# Side-chain replacements in a minibinder against a Lentzea tetratricopeptide repeat protein

The starting design was a helical minibinder of 78 residues, directed against a tetratricopeptide repeat protein from Lentzea, or possibly one domain of it.

Target sequence: MDAADEARLLEEELEENPNDREALLLGVAKAWREAGDHGRAIELLTEAVELDVEDGDCPRVLLAEVLFDAGRDDEARAQLHALRLSRPDSPEPYHQAADLMRKRGEFAEALTWFDLAVARLDPDERARSYLTVGRLQVRRRLGLPPDDLDTSVEHLDRHLDEVVRKLRS

Starting design: MEAIALLNLVEKLVKKLLKKRKKNNLSQKELFKALKKLVKKYYEKMEEKSDKDKKDVKKDYKELEYIIDLIDDIKDED

Predicted complex (target, then binder):
């Protein structure tokens, strides 16, 4: 089954189950993004943002991702700005925005988002999270010297490097 | 789940993949694709068996995907 066929199937499920719409929206939008139909993905994600859908994925970050895919950069950045102004109190939305910027190669912007994410972790969680390793790697890409947080997760970063070397066997 | 435990899970899945195939000609692209497929299967198994909030299981899955993305970035530096 190709990506477009899968997206159509999931769209049919969405239409047939209106009472489950909020639970299905993000999955259907991701399927349309995979199929390359950015327009339909953007429509569904805009609705998910308006409905304030609760999910493991942040709708505003997903919407920004698809807007970037479609070359609508100013709109994507407006969604990220709106996310920052909404001041989520958990680390996950900030982490997802940081990862989006990292994948785009915008490391200074990514670091800003990583700092916001880390600030929402309990202090003892910071030294035990791959979120902090991601921050370390972005700081390394920026040529920054290690700070105390970087030092605190060096063992996780080193363990990650060991796994990578084993994959090259 | 703790960060080290999640990375140890990724390592175990990689070892299982390598042992099952027993060949050294697997491309990097094919390896990461197979790894993401194994992680997805592991998540589906955990979700099926869990009394826990589906939100907790999905959080572990997203962290596993993030670890794989970090590994991919390090390999691209080569």
């Amino acid at each position: 089954m190709d990506a477009a066929d899968e997206a159509r199937l999931l769209e049919e499920e969405l239409e047939e189950n209106p009472n489950d719409r909020e639970a299905l929206l993000l999955g259907v939008a991701k399927a349309w993004r995979e199929a390359g139909d950015h327009g339909r993905a953007i429509e569904l994600l805009t609705e998910a943002v308006e409905l304030d859908v609760e999910d493991g994925d942040c709708p505003r970050v997903l919407l920004a991702e698809v807007l970037f895919d479609a070359g609508r950069d100013d709109e994507a950045r407006a969604q990220l700005h709106a996310l920052r102004l909404s001041r989520p109190d958990s680390p996950e939305p900030y982490h997802q925005a940081a990862d989006l910027m990292r994948k785009r190669g915008e490391f200074a912007e990514a670091l800003t988002w990583f700092d916001l994410a880390v600030a929402r972790l309990d202090p003892d969680e910071r030294a035990r999270s791959y979120l902090t390793v991601g921050r370390l790697q972005v700081r390394r890409r920026l040529g920054l010297p290690p700070d105390d947080l970087d030092t605190s997760v060096e063992h996780l970063d080193r363990h990650l490097d060991e796994v990578v070397r084993k994959l090259r066997s | 789940m703790e960060a080290i435990a999640l990375l140890n899970l990724v390592e175990k899945l990689v070892k299982k993949l390598l042992k099952k195939r027993k060949k050294n000609n697997l491309s990097q692209k094919e390896l990461f694709k197979a790894l993401k497929k194994l992680v997805k299967k592991y998540y589906e198994k955990m979700e099926e068996k869990s009394d826990k909030d589906k939100k907790d299981v999905k959080k572990d899955y997203k962290e596993l995907e993030y670890i794989i993305d970090l590994i991919d970035d390090i390999k691209d530096e080569d």

The binder rested on the target through its first and third helices. Its Ala3, Ile4, Leu7, Val14, Ile67, Leu70, Ile71 and Ile74 covered a largely hydrophobic surface formed by the target's Tyr130, Leu156, His159, Leu160, Val163, Val164 and Leu167, while its Tyr66 lay against target His95, Asp99 and Tyr130. Binder Glu11, Asp69 and Asp73 formed salt bridges with target Lys166, Lys103 and Arg102, respectively.

All structures and effects on binding described here were computed, and none was measured. Each candidate was made from, and compared with, the working design, meaning the best one up to that point.

## 1. Candidate I4F, L7R, E11R, L70I

With I4F, L7R, E11R and L70I, predicted binding was weaker. No reliable pose emerged. Binder Leu7 had sat among the target's Tyr130, His159, Leu160 and Val163, and Glu11 had paired with target Lys166. The arginines plausibly put charge into a hydrophobic patch and turned an attraction into a repulsion, although no replacement was isolated.

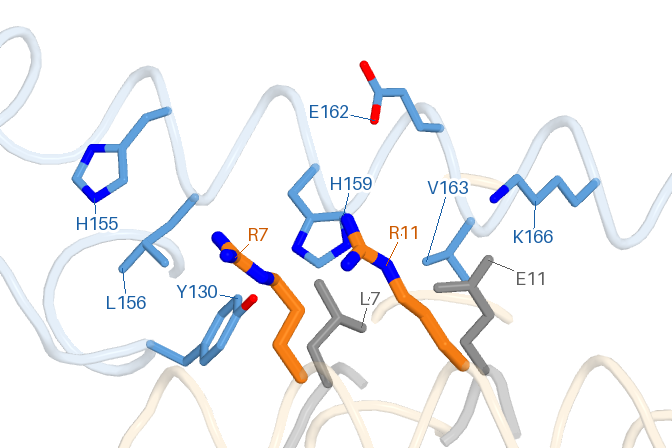
L7R and E11R laid onto the earlier pose near target Tyr130, His159, Val163 and Lys166, with old side chains gray, new ones orange and target residues blue. In every panel, a dashed line is a polar contact in that particular model; some don't hold up in repeat predictions, and the text doesn't count them.

## 2. Candidate D73N

D73N alone left predicted binding about the same, and it was not kept. On the binder's third helix, the neutral amide traded a salt bridge with target Arg102 for a hydrogen bond and packing against the same residue. A negative charge therefore seemed dispensable here.

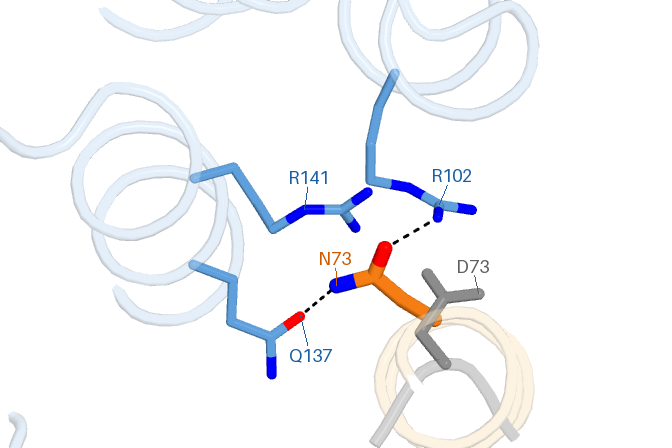
D73N with target Arg102, Gln137 and Arg141.

## 3. Candidate E63R, I71T, D78M

The candidate carrying E63R, I71T and D78M was expected to be a weaker binder. Its placement on the target was uncertain. Of the original binder residues, only Ile71 had made substantial contact, against target Leu160 and Val164. A smaller, polar threonine may have covered these poorly, but the other replacements could also have contributed.

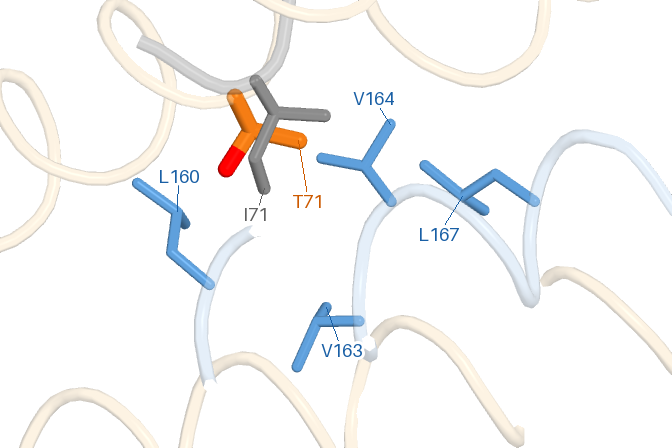
I71T with target Leu160, Val163, Val164 and Leu167.

## 4. Candidate L7F, K58V, E77M

Combining L7F, K58V and E77M made no appreciable difference to predicted binding. Binder Phe7 met the same target residues as leucine had. Val58 gave up the salt bridge to target Asp55, while Met77 reached target Arg141. Gains and losses may have cancelled, and the starting design remained the working design.

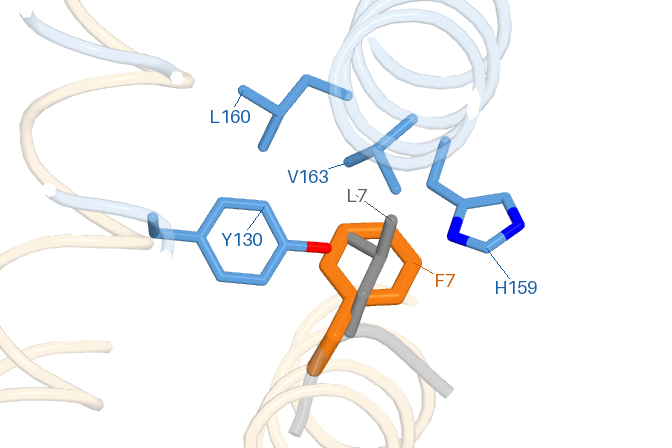
L7F with target Tyr130, His159, Leu160 and Val163.

## 5. Candidate A3P, D69S, K75V

Predicted binding was much stronger with A3P, D69S and K75V, and this became the working design. Binder Pro3, near the start of the first helix where proline is readily accommodated, added target Arg128 to its contacts with Tyr130 and Leu156. Replacing binder Asp69 sacrificed the salt bridge to target Lys103 but removed a negative charge beside target Asp99, and the serine hydrogen-bonded to target His95 and Arg102. Binder Val75 made no lasting contact.

The pose also shifted, bringing binder Lys29 to target Glu34 and binder Lys59 to target Glu125. Relief of repulsion and a better seating may both have helped, but no single replacement could be credited.

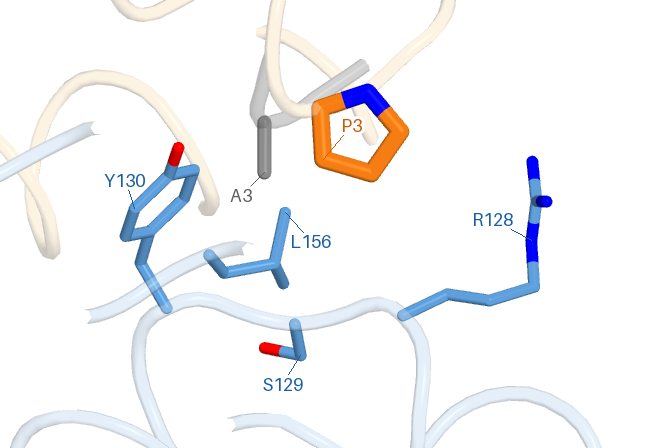
A3P with target Arg128, Ser129, Tyr130 and Leu156.

## 6. Candidate L7F, K59H, E65T

L7F, K59H and E65T together weakened predicted binding. Binder His59 lost the salt bridge to target Glu125, and positions 3 and 7 both lost contact with target Tyr130. Binder position 65 had been marginal to the interface. Since Phe7 had been tolerated in candidate 4, the lost salt bridge or a poorer fit in the shifted pose were possible causes.

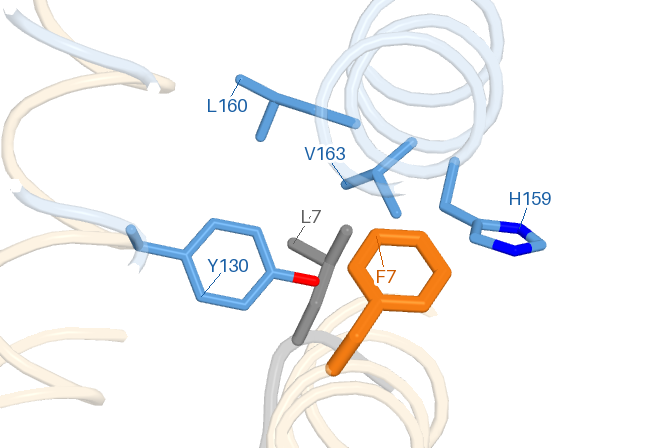
L7F with target Tyr130, His159, Leu160 and Val163.

## 7. Candidate N8A

The N8A variant was expected to be a stronger binder and was carried forward. Neither asparagine nor alanine at this first-helix position touched the target consistently, and small contact changes elsewhere did not explain the gain. Alanine favors helices more than asparagine does, so it may have steadied the binder itself.

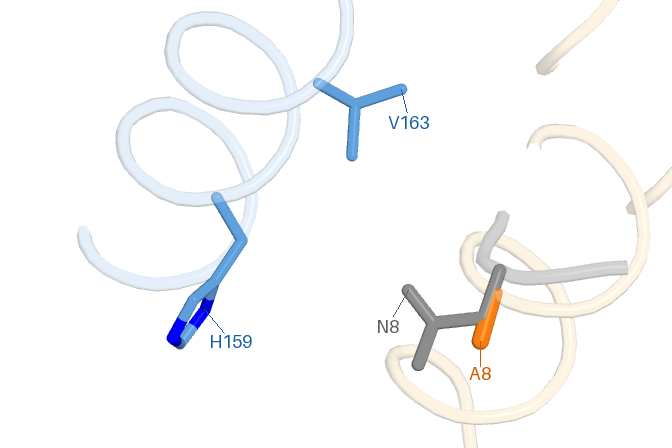
N8A with target His159 and Val163.

## 8. Candidate K62P

K62P made predicted binding much weaker. Binder Lys62 had formed a salt bridge with target Glu92, whereas the proline variant had no dependable pose. Proline within a helix cannot donate the usual backbone hydrogen bond, so distortion of the third helix probably mattered beyond the loss of charge.

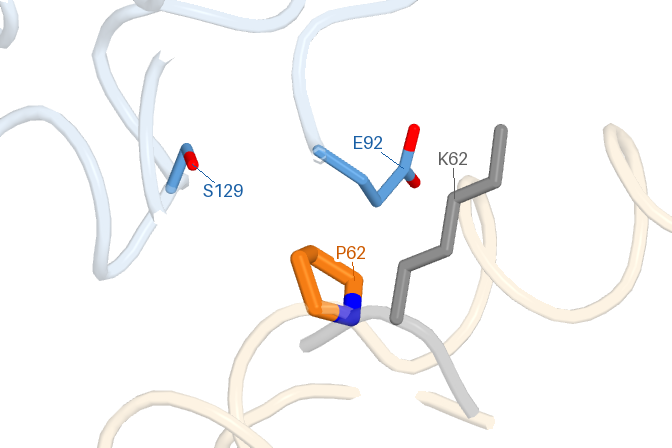
K62P with target Glu92 and Ser129.

## 9. Candidate E11M, I67M, S69M, L70E

For E11M, I67M, S69M and L70E, predicted binding was weaker. The methionines all packed against the target, but binder Met11 could not keep the salt bridge to target Lys166. Binder Glu70 left the target's Tyr130, Val133 and Leu160 for polar contacts with His95 and Arg102. The new interactions apparently did not compensate for those surrendered.

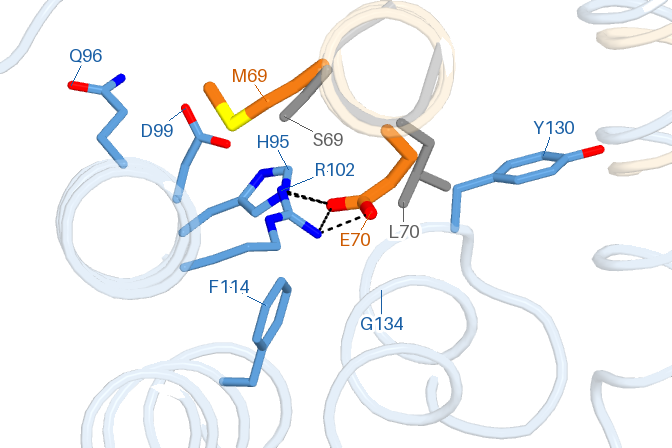
L70E and S69M with target His95, Gln96, Asp99, Arg102, Tyr130 and Gly134.

## 10. Candidate L18Q, E63K, I74L

A much weaker binder was expected from L18Q, E63K and I74L. In the working design, binder Glu63 hydrogen-bonded to target Ser129 and the backbone of Tyr130. Lysine lost these bonds and paired with target Glu125, while binder Lys59 lost its own bridge to that residue. Binder Leu74 still packed against target Val164, and position 18 remained peripheral, making position 63 the likeliest, though unproven, cause.

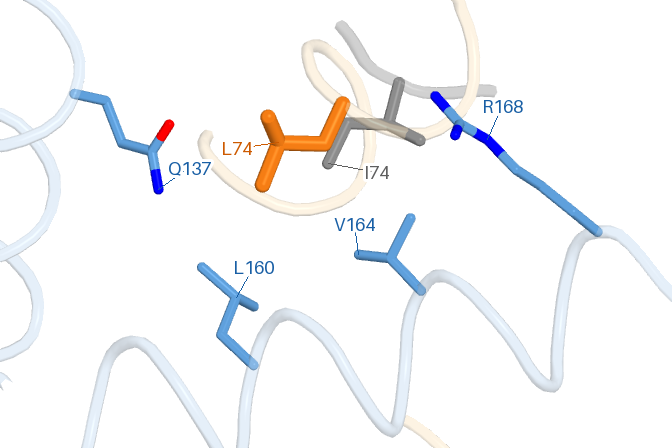
I74L with target Gln137, Leu160, Val164 and Arg168.

## 11. Candidate E11M, K59E, Y66L, I74L

Predicted binding became much weaker with E11M, K59E, Y66L and I74L. The binder lost its salt bridges to target Lys166 and Glu125. Its Leu66 still touched target His95 and Leu131, but lacked the tyrosine's hydrogen bond to Glu92 and packing against Tyr130. These losses probably accumulated, although a cost from I74L, shared with candidate 10, could not be excluded.

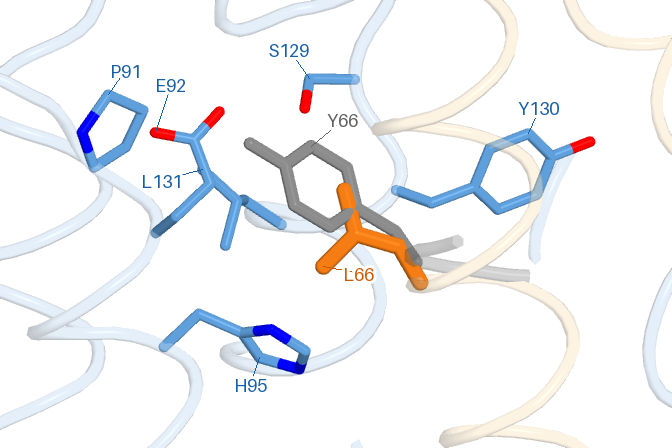
Y66L with target Pro91, Glu92, His95, Ser129, Tyr130 and Leu131.

## 12. Candidate E63A

On its own, E63A gave much weaker predicted binding. Alanine could not make the hydrogen bonds to target Ser129 and the Tyr130 backbone, and binder Lys62 and Tyr66 also lost their polar links to target Glu92. The glutamate thus appeared to anchor this stretch of the third helix, consistent with the weaker predictions for candidates carrying arginine or lysine there.

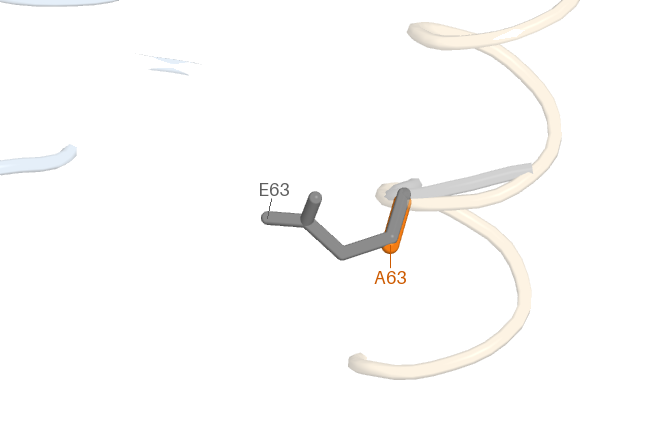
E63A with the earlier binder laid onto the new pose, where no target residue was near enough to be drawn.

## 13. Candidate I67N, L70Y, D73P

The combination of I67N, L70Y and D73P was expected to be a much weaker binder. It could not be placed with confidence. Binder Ile67 and Leu70 had both packed against target Tyr130, and Asp73 had paired with target Arg102. Lost hydrophobic contact, crowding by tyrosine and helix disruption by proline were all plausible, and could not be separated.

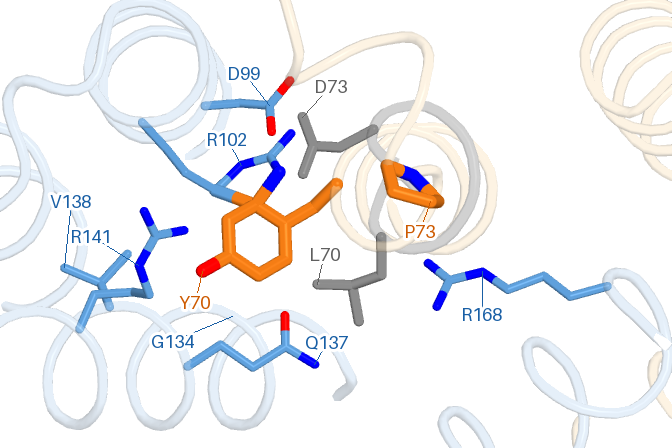
L70Y and D73P with target Asp99, Arg102, Gly134, Gln137 and Arg141.

## 14. Candidate K15D, I71L, D73N, I74M

With K15D, I71L, D73N and I74M, predicted binding was stronger, and this candidate became the working design. Binder Asp15 formed a salt bridge with target Lys166. Leu71 packed against the target's Leu160, Val163 and Leu167, where isoleucine had only grazed the surface. Binder Asn73 hydrogen-bonded to target Asp99 and Lys103, and Met74 spread across target Gln137, Leu160, Asp161 and Val164.

Better charge pairing and fuller packing probably both contributed. D73N alone had made little difference in the starting design, and Leu74 had reached much of the same surface in candidates predicted to be far weaker, so individual credit remained uncertain.

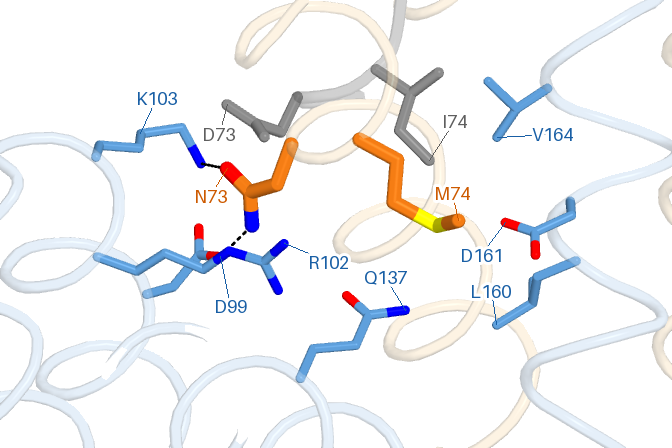
I74M and D73N with target Asp99, Arg102, Lys103, Gln137, Leu160, Asp161 and Val164.

## 15. Candidate K62T, L70N, D72E

Predicted binding was essentially unchanged by K62T, L70N and D72E, which were not retained. Binder Thr62 held target Glu92 through a hydrogen bond instead of a salt bridge. Asn70 packed less extensively than leucine but hydrogen-bonded to the backbone of target Tyr130, and binder Glu72 paired with target Lys103. The new polar contacts may have offset the losses.

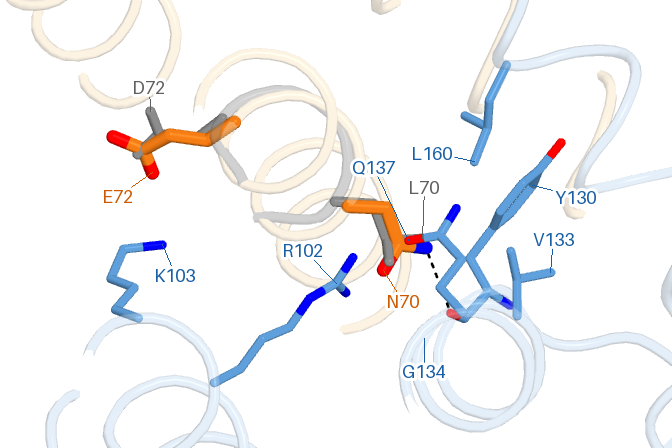
L70N and D72E with target Arg102, Lys103, Tyr130, Val133 and Leu160.

## The final design and what the target favors

Candidate 14 was the best overall, carrying A3P, N8A, K15D, D69S, I71L, D73N, I74M and K75V. It was expected to be a much stronger binder than the starting design, and its interface was modelled with confidence.

Final design: MEPIALLALVEKLVDKLLKKRKKNNLSQKELFKALKKLVKKYYEKMEEKSDKDKKDVKKDYKELEYIISLLDNMVDED

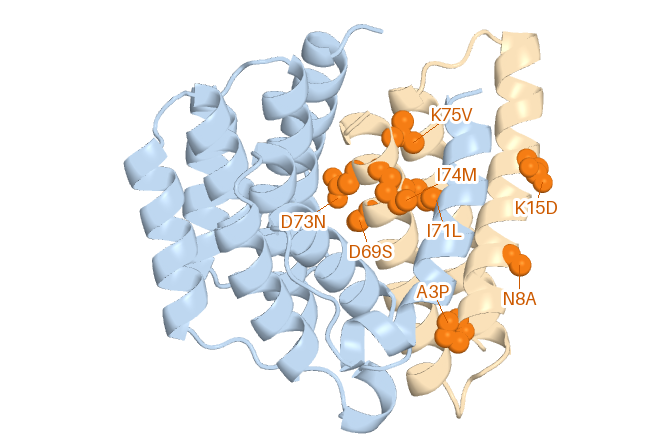
The final complex, with the target pale blue, the binder pale orange and side chains that differ from the start as orange spheres.

The predictions favored hydrophobic coverage of the target's Tyr130 and its helical face from Leu156 to Leu167, supplied by binder Pro3, Leu7, Val14, Ile67, Leu70, Leu71 and Met74. Binder position 70 also tolerated asparagine with a backbone hydrogen bond, at least alongside other replacements. Alanine was preferred to asparagine at binder position 8, away from direct contact.

The clearest polar preference was for binder Glu63 against target Ser129 and the Tyr130 backbone. Beside it, the best design kept Tyr66 against target Glu92, His95 and Tyr130, and Lys62 against Glu92, where threonine also served. The predictions further favored acidic binder residues at 11 and 15 facing target Lys166, and lysine at 59 facing target Glu125. Neutral polar residues at binder positions 69 and 73 suited the mixed charges of target Asp99, Arg102 and Lys103, although most of these preferences were inferred from combined replacements.

The predictions argued against proline within the third helix, loss of Glu63, charged side chains at binder positions 7 and 70, and like charges opposite target Lys166 or Glu125.